# Nanobody variants against a GIY-YIG nuclease family protein

The target was a GIY-YIG nuclease family protein from Oscillospiraceae.

Target sequence: MDVKTRKKEILKEYKERAITGGAYVITNKVTGKMLLMCETDLKGSQNRFNFMSMTGSCFNSKLQKDWNEFGARSFTFTILEELEMKETQNIVEFKEDLKILEELWREKLGEDKLY

Starting nanobody (VHH), numbered sequentially along the chain: QVQLVESGGGLVQAGGSLRLSCAASGFTLSDYFVAWFRRAPGKEREFVAAIDPSGGRTFYTDSVKGRFTISRDHAKNTVSLQMNSLRPEDTAVYYCAAQRPPRSLNEPPGELYWGQGTRVTVSA

Structure prediction before any mutation:
Amino acid sequence: MDVKTRKKEILKEYKERAITGGAYVITNKVTGKMLLMCETDLKGSQNRFNFMSMTGSCFNSKLQKDWNEFGARSFTFTILEELEMKETQNIVEFKEDLKILEELWREKLGEDKLY
Amino acid sequence: QVQLVESGGGLVQAGGSLRLSCAASGFTLSDYFVAWFRRAPGKEREFVAAIDPSGGRTFYTDSVKGRFTISRDHAKNTVSLQMNSLRPEDTAVYYCAAQRPPRSLNEPPGELYWGQGTRVTVSA
């Protein structure tokens, strides 16, 4: 198998890999305030944050005021909990699980600390 | 050669419209995060709008919501910023930036590309 064919296989495997969802926070280090998010693809969420951090773009309206005031370097990305979609689930059912996960983390973290 | 080039800037009266284009050569833009920024005279660069890879989610700074629309044209390999109801405070040089997310588990994020900018002037 030649190198070109193997590279295509690696890219295909990456695109088709199992996707891990879950809960994460973007934390304002200056104020301690956190944006809680639950999404179906944590790797995608992390990639988006990396782009935001590198460019200064802000993909969330709740953060935009503080992002502009404190700067992108004042924010961090932290995964709180991973959740894998079960083989017996469809995407709608998985999103329902993520909604429950968000409610649990919101209670644990406290509304006064959240964006 | 790999580059991003903005176009579509110009002089327009308040209330008018312009359509900016960010064209990629040497790579396929559809797999990239793309964002528009602007820098007004004497001010720091600020975020305007962004679009996830493959034309997914779009995002806007509050001051342009409802007036500006970011979109992709895969056939032309471009990302556009449709700017309606322009105001004098929208006067700035507009830049696009693009970065590809990792293609595999061991690959770092791709190189970040910036365009050279296109000037938009909105007269009162």

All structures and binding effects described here were computed rather than measured, and only experiments could confirm them.

## 1. L105S

Binder Leu105, in CDR3, only grazed target Tyr14 and Arg17. With a small, polar serine in its place, the variant scored level with the starting design, which remained the running best. Ser105 held no lasting contact, and the leucine's glancing ones had probably contributed little.

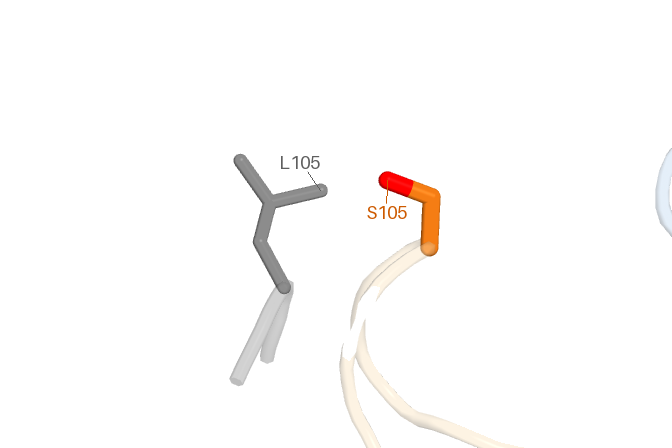
L105S, with the old binder laid onto the new pose, the old side chain gray and the new one orange; target residues, blue when drawn, are too distant to appear. These views use one predicted model apiece and draw its polar contacts as dashes; only those that persist from model to model count as bonds in the text.

## 2. G110M

This mutation put methionine at the binder's CDR3 Gly110, which had no stable contact with the target. Computed binding went up, and G110M was carried forward. Met110 found no steady partner either, but the pose shifted: binder Phe37 and Ala97 now lay against target Phe51, and binder Gln99 hydrogen-bonded to target Asn47. Replacing a flexible glycine may have helped indirectly, by changing the loop's preferred shape.

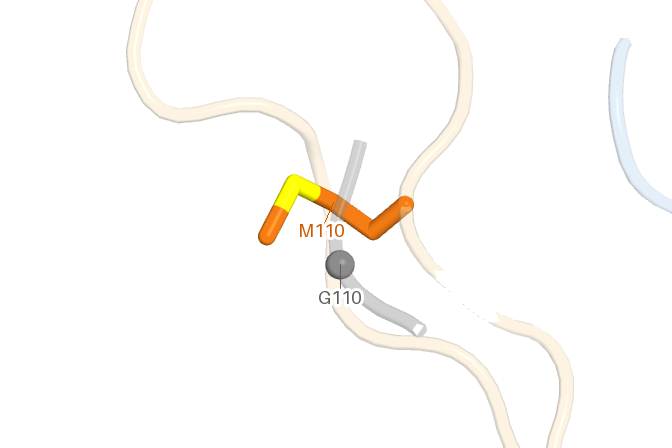
G110M, with the old binder laid onto the new pose and no target residue near enough to draw.

## 3. Q99M

In CDR3, binder Gln99 hydrogen-bonded to target Asn47 and rested on target Phe51. Changing it to methionine sent computed binding far down, and the mutation was dropped. The variant could not be placed reliably on the target. Methionine lacks glutamine's amide, so the hydrogen bond may have been an important anchor, at least with the surrounding loops as they then stood.

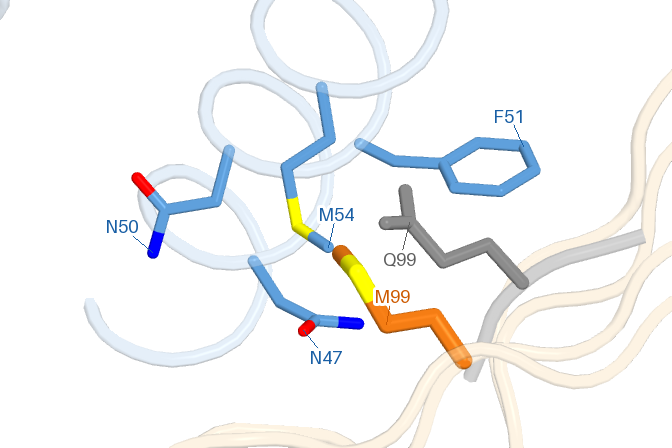
Q99M, with target Asn47, Asn50, Phe51 and Met54.

## 4. F33K, R57K, N106Q, P109T

Binder Phe33 in CDR1 touched target Arg48, Phe51 and Phe59, while binder Arg57 in CDR2 formed a salt bridge with target Glu39. In CDR3, Asn106 made a backbone hydrogen bond to target Gln46, and Pro109 met target Asn50. Mutating all four was strongly disfavored by the calculation, and nothing was kept. No dependable pose emerged. A lysine beside a positive arginine and two aromatic rings was a plausible problem, though it was never tested alone.

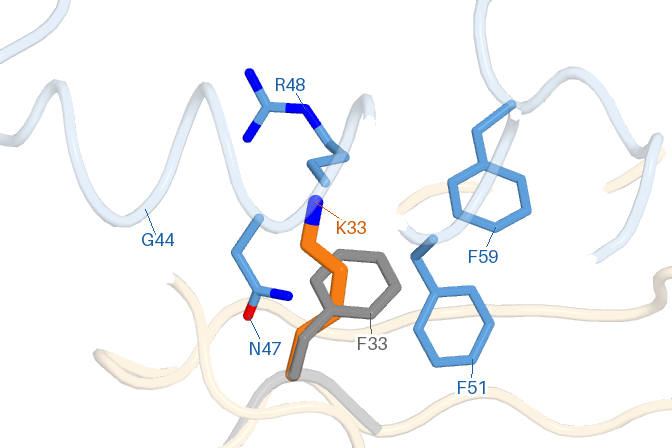
F33K, with the variant laid onto the earlier pose, beside target Gly44, Asn47, Arg48, Phe51 and Phe59.

## 5. R57E

This mutation reversed the charge of binder Arg57, the salt-bridge partner of target Glu39. The variant scored far below the running best and was discarded. Glu57 paired with target Arg48 but sat near the negative Glu39, and in the shifted pose binder Gln99 lost its hydrogen bond to target Asn47. Exchanging attraction to Glu39 for repulsion probably cost more than the new pairing returned.

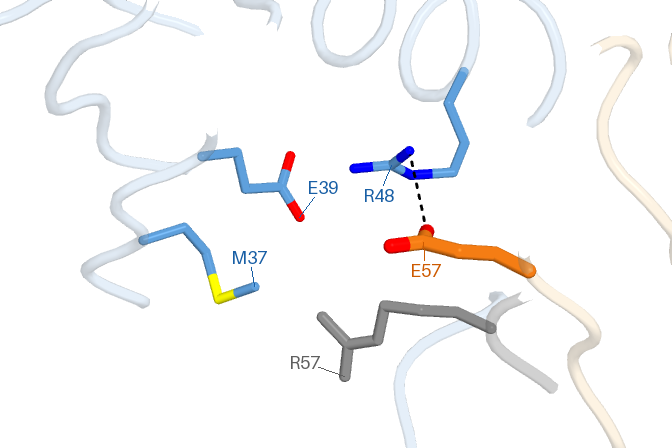
R57E, with target Met37, Glu39 and Arg48.

## 6. L112T

Binder Leu112, late in CDR3, lay against target Phe51. A threonine there underperformed the running best in silico, so leucine stayed. Thr112 still reached Phe51, but the hydrogen bond between binder Gln99 and target Asn47 disappeared. A shorter, more polar side chain likely covered this hydrophobic patch less well.

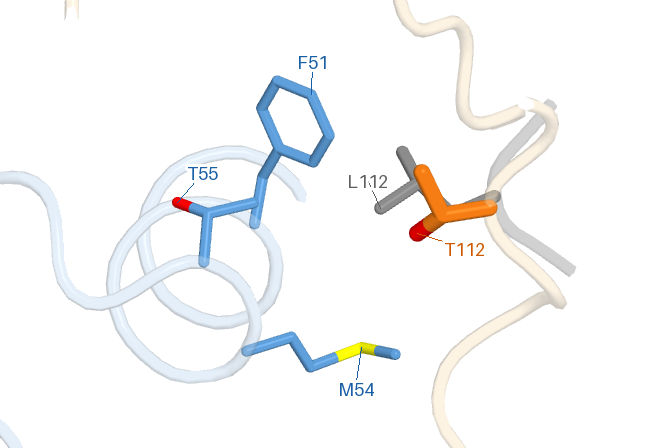
L112T, with target Phe51, Met54 and Thr55.

## 7. F33Y, P101S, E107N

Binder Phe33 sat among target Arg48, Phe51 and Phe59. In CDR3, Pro101 touched target Lys43 and Asn47, and Glu107 had no regular partner. Computed binding went down when the three were mutated, and the running best stood. Tyr33 kept the ring's contacts and added target Asn47, to which Ser101 also hydrogen-bonded. However, binder Asp52 lost its salt bridge with target Arg48, which may have outweighed those gains. No single mutation could be blamed.

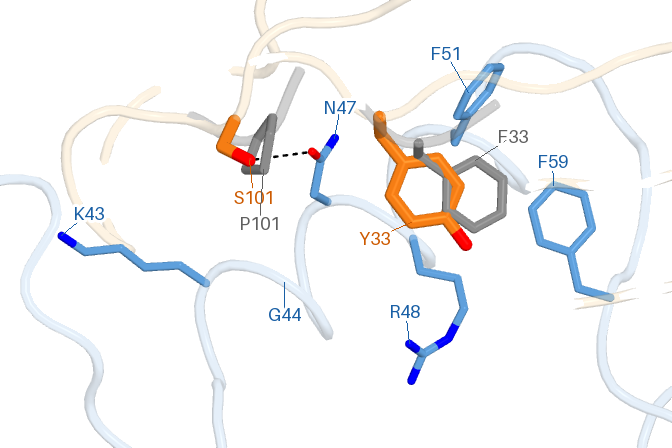
F33Y and P101S, with target Lys43, Gly44, Asn47, Arg48, Phe51 and Phe59.

## 8. A97M, S104D, L112S

These mutations all fell in the binder's CDR3, where Ala97 and Leu112 both contacted target Phe51 and Ser104 brushed target Lys43. The variant scored far below the running best and was set aside. It had no trustworthy pose to inspect. Crowding Phe51 with methionine while withdrawing leucine's nonpolar surface could have spoiled the fit, although the effects were not separated.

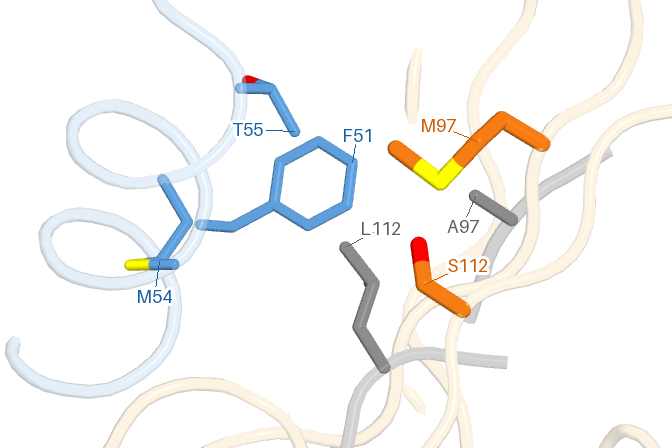
A97M and L112S, with target Phe51, Met54 and Thr55.

## 9. D52F

Binder Asp52 in CDR2, which formed a salt bridge with target Arg48, became phenylalanine. The calculation strongly disfavored this, and aspartate was retained. Phe52 settled against target Gly44 and Arg48. With the rest of the binder unchanged, that packing was apparently a poor substitute for a charge pair.

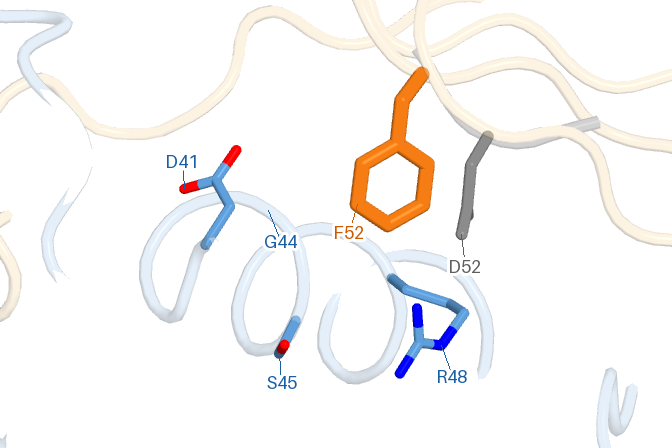
D52F, with target Asp41, Gly44, Ser45 and Arg48.

## 10. F33N, D52F, Q99M, P109G

This variant replaced binder Phe33 (against target Arg48, Phe51 and Phe59), Asp52 (paired with target Arg48), Gln99 (at target Asn47 and Phe51) and Pro109 (on target Asn50). Computed binding was about unchanged, and the running best was kept.

Asn33 hydrogen-bonded to target Asn47 and touched Phe51, Met99 spread over target Asn50, Phe51 and Met54, and Gly109 made no lasting contact. Phe52 met the same target residues that Phe33 once had, suggesting that one ring stood in for the other. Two mutations that were each very costly alone were thus tolerated in this combination.

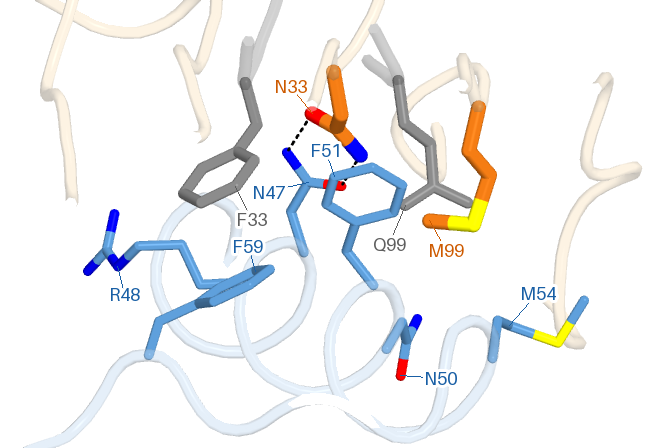
Q99M and F33N, with target Asn47, Arg48, Asn50, Phe51, Met54 and Phe59.

## 11. S54R

Binder Ser54 in CDR2 had no persistent contact with the target. With arginine there, the variant outperformed the running best in silico and replaced it, carrying S54R alongside G110M. Arg54 had no persistent contact either, and the only gain was between binder Leu112 and target Met54. The contacts did not clearly explain the improvement.

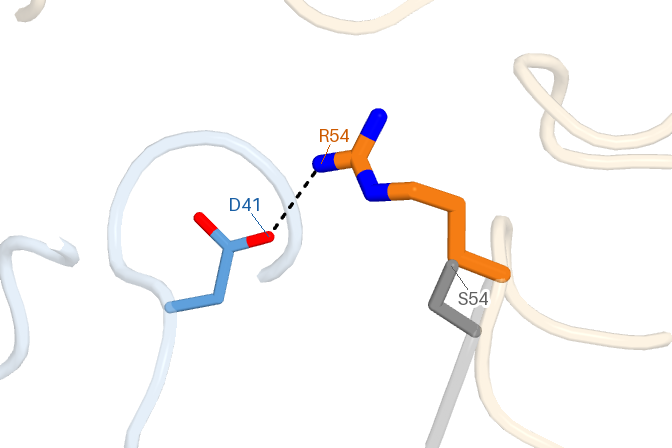
S54R, with target Asp41.

## 12. P108D

Binder Pro108, a CDR3 residue without a steady target partner, became aspartate. The variant scored below the running best and was not kept. Asp108 likewise had no partner, so the contacts offered no explanation. Proline's rigid ring may have helped hold the loop in shape.

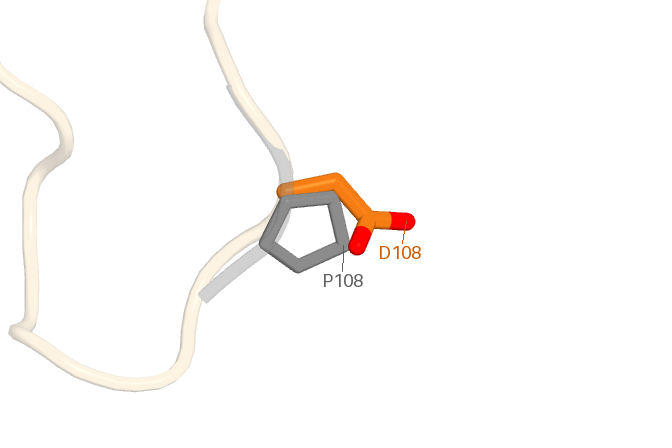
P108D, with no target residue close enough to draw.

## 13. F33N, P53V, Q99M, P102L

Binder Phe33 contacted target Arg48, Phe51 and Phe59, and binder Gln99 engaged target Asn47 and Phe51. CDR2 Pro53 only skimmed target Asn47, as CDR3 Pro102 did target Lys43, Gln46 and Asn47. The calculation favored the four mutations together, and all entered the running best.

In a shifted pose, Asn33 touched target Phe51, Val53 reached target Tyr14 and Lys15, Met99 covered target Asn50, Phe51 and Met54, and Leu102 made a backbone hydrogen bond to target Asn47. Binder Asp31 also gained contact with target Leu11 and a salt bridge with Lys15. Fuller engagement of the target's N-terminal helix probably helped, with the credit belonging to the set.

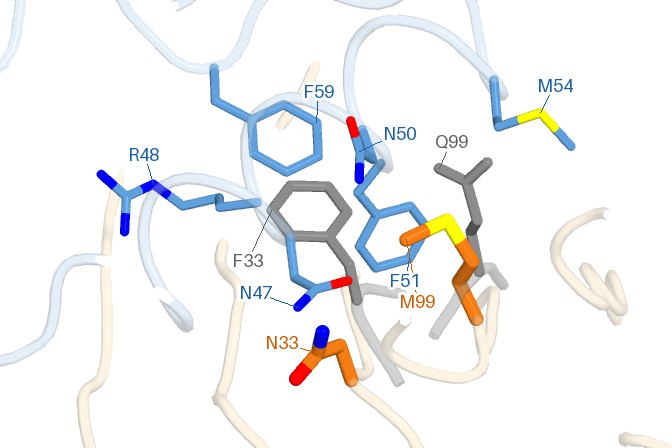
Q99M and F33N, with target Asn47, Arg48, Asn50, Phe51, Met54 and Phe59.

## 14. A97V

The methyl group of binder Ala97 rested on target Phe51. Enlarging the residue to valine sent computed binding sharply down, so alanine stayed. Val97 still met Phe51, but binder Phe37 lost target Phe59, binder Asp31 lost target Leu11, and binder Arg57 lost a hydrogen bond to the backbone of target Asp41. The branched side chain was probably too bulky for a tight spot, disturbing contacts farther away.

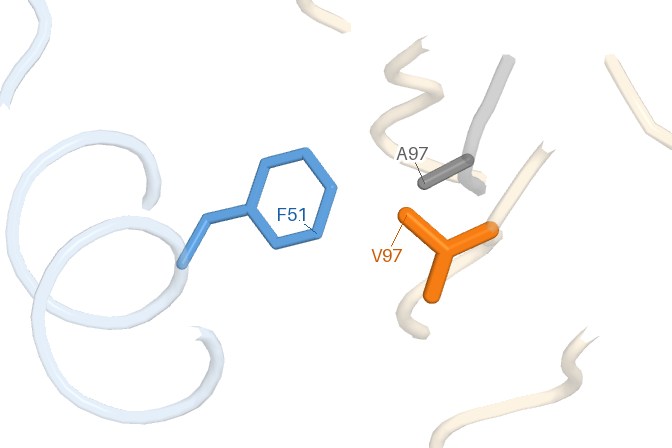
A97V, with target Phe51.

## 15. R100M, P101S, R103W

In CDR3, binder Arg100 hydrogen-bonded to the backbone of target Lys7 and touched Leu11, while binder Pro101 lay against target Leu11, Tyr14 and Asn47. Binder Arg103 had a salt bridge with target Glu13, contact with Ile10 and a backbone hydrogen bond to Lys43, though it sat near the target's positive Arg6. The triple variant greatly underperformed the running best in silico and was dropped.

Met100 kept only target Leu11, Ser101 hydrogen-bonded to target Asn47 and Asn50, and Trp103 lay on target Tyr14, Lys43 and Asn47. Binder Leu102 lost its backbone hydrogen bond. Giving up these polar anchors along with proline's stiffness may have unsettled the loop.

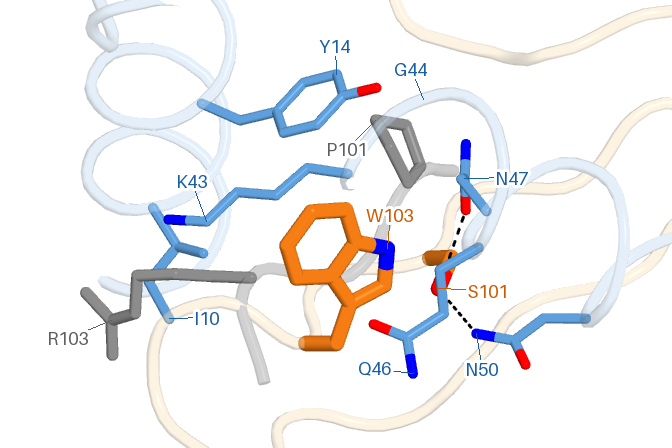
R103W and P101S, with target Ile10, Tyr14, Lys43, Gly44, Gln46, Asn47 and Asn50.

## 16. S30E, D31A, A97L, L102N

In the binder's CDR1, Ser30 grazed target Lys15, while Asp31 formed a salt bridge with that lysine and touched target Leu11. Binder Ala97 met target Phe51, and binder Leu102 had a backbone hydrogen bond to target Asn47. Computed binding went far down with these mutations, and none was kept. No reliable pose resulted. Leucine at 97 plausibly crowded the site, as valine seemed to, and removing Asp31's charge may have added to the cost.

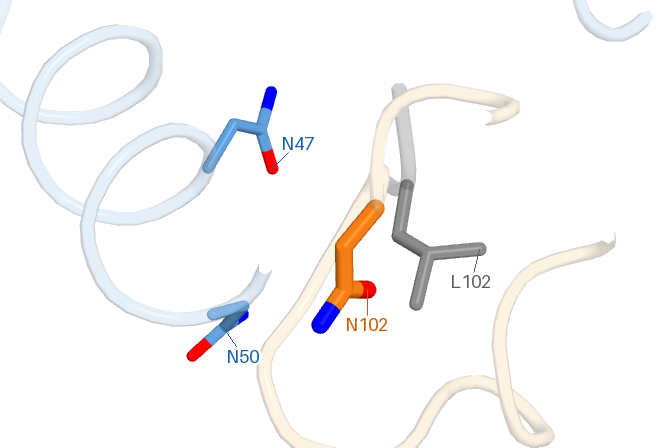
L102N, with target Asn47 and Asn50.

## 17. R54H, M99Q, R103H

By now binder Arg54 lay against target Lys15 and hydrogen-bonded to its backbone. Binder Met99 covered target Asn50, Phe51 and Met54, and binder Arg103 engaged target Ile10, Glu13 and Lys43 while close to Arg6. The variant scored above the running best, and all three mutations were carried forward.

His54 preserved both Lys15 contacts, and the restored Gln99 hydrogen-bonded to the backbone of target Asn47 while touching Phe51. His103 simply rested on target Glu13. Relief of repulsion from Arg6 and the glutamine's hydrogen bond could each have helped, but neither was isolated.

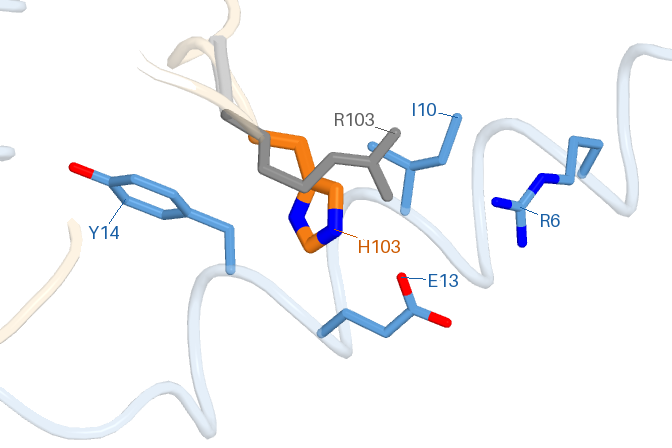
R103H, with target Arg6, Ile10, Glu13 and Tyr14.

## 18. R57E, P101A, P109G, L112A

Binder Arg57 paired with target Glu39, close to the target's positive Arg48. Binder Pro101 touched target Leu11 and Tyr14, binder Pro109 had no stable partner, and binder Leu112 covered target Phe51, Met54 and Thr55. This set was heavily disfavored by the calculation and left the running best in place. The variant could not be positioned with confidence. The result agreed with the earlier costs of reversing the charge at 57 and shortening 112, though losing two prolines may also have mattered.

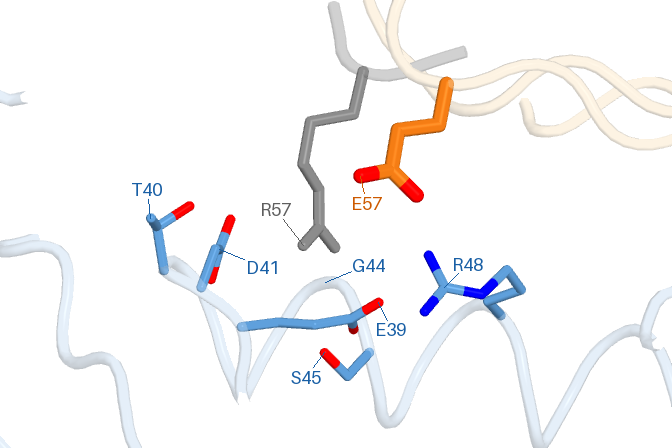
R57E, with target Glu39, Thr40, Asp41, Gly44, Ser45 and Arg48.

## 19. F59W, L102T, L112V

The binder's own Phe59, in CDR2, leaned on target Arg48. Binder Leu102 made its backbone hydrogen bond to target Asn47, and binder Leu112 contacted target Phe51, Met54 and Thr55. The variant scored far below the running best and was not adopted.

All three new residues kept their predecessors' contacts. Elsewhere, binder Gln99 moved its hydrogen bond from the backbone of target Asn47 to that of Phe51, and binder Glu111 lost a salt bridge with target Lys7. Threonine and valine, which branch close to the backbone, may have distorted CDR3, but the contacts only partly explained so large a drop.

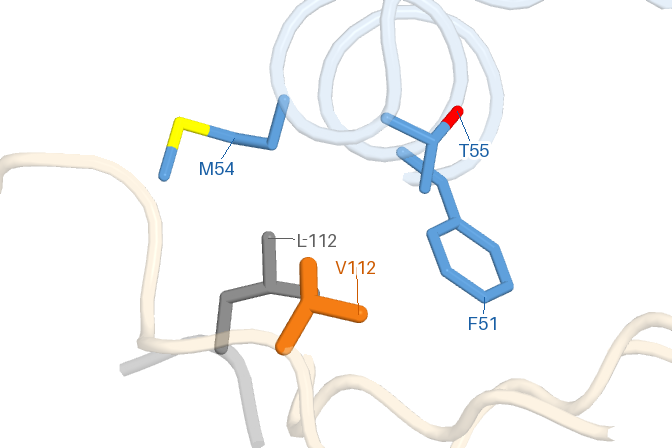
L112V, with target Phe51, Met54 and Thr55.

## The final design

The overall best was variant 17, which differed from the start by F33N, P53V, S54H, P102L, R103H and G110M, with position 99 back at glutamine. It scored far above the starting nanobody, and its interface was predicted with confidence.

Final sequence: QVQLVESGGGLVQAGGSLRLSCAASGFTLSDYNVAWFRRAPGKEREFVAAIDVHGGRTFYTDSVKGRFTISRDHAKNTVSLQMNSLRPEDTAVYYCAAQRPLHSLNEPPMELYWGQGTRVTVSA

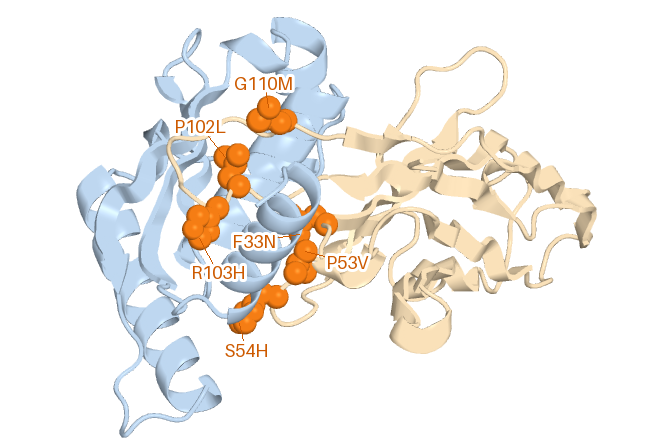
The whole final complex, with the target pale blue, the binder pale orange and the side chains that differ from the start as orange spheres.

## What this target wants from a binder

The predictions favored close, uncrowded packing around target Phe51, supplied by binder Asn33, Ala35, Ala97, Gln99 and Leu112. They preferred a small alanine at 97 and a full-length leucine at 112, which also covered target Met54 and Thr55. The binder's framework aromatics extended this surface, with Phe37 and Phe47 on target Phe59 and Trp114 on target Thr55.

Beside that patch they favored matched charges, with acidic binder Asp52 facing target Arg48 and basic binder Arg57 facing target Glu39. Binder Gln99 and Leu102 provided hydrogen bonds to target Asn47. The best-scoring designs also engaged the target's N-terminal helix, ultimately through nonpolar binder Val53 and Pro101 against target Tyr14, and salt bridges from binder Asp31 and Glu111 to target Lys15 and Lys7, respectively.

The calculations argued against extra bulk at binder position 97, a negative charge at 57 and a shorter, polar residue at 112. They also disfavored nonpolar replacements at 52 or 99 made alone, although these were tolerated in combinations that included F33N. Binder positions 108 and 110 changed computed binding without steadily touching the target, so loop residues outside the contact surface could not be assumed neutral.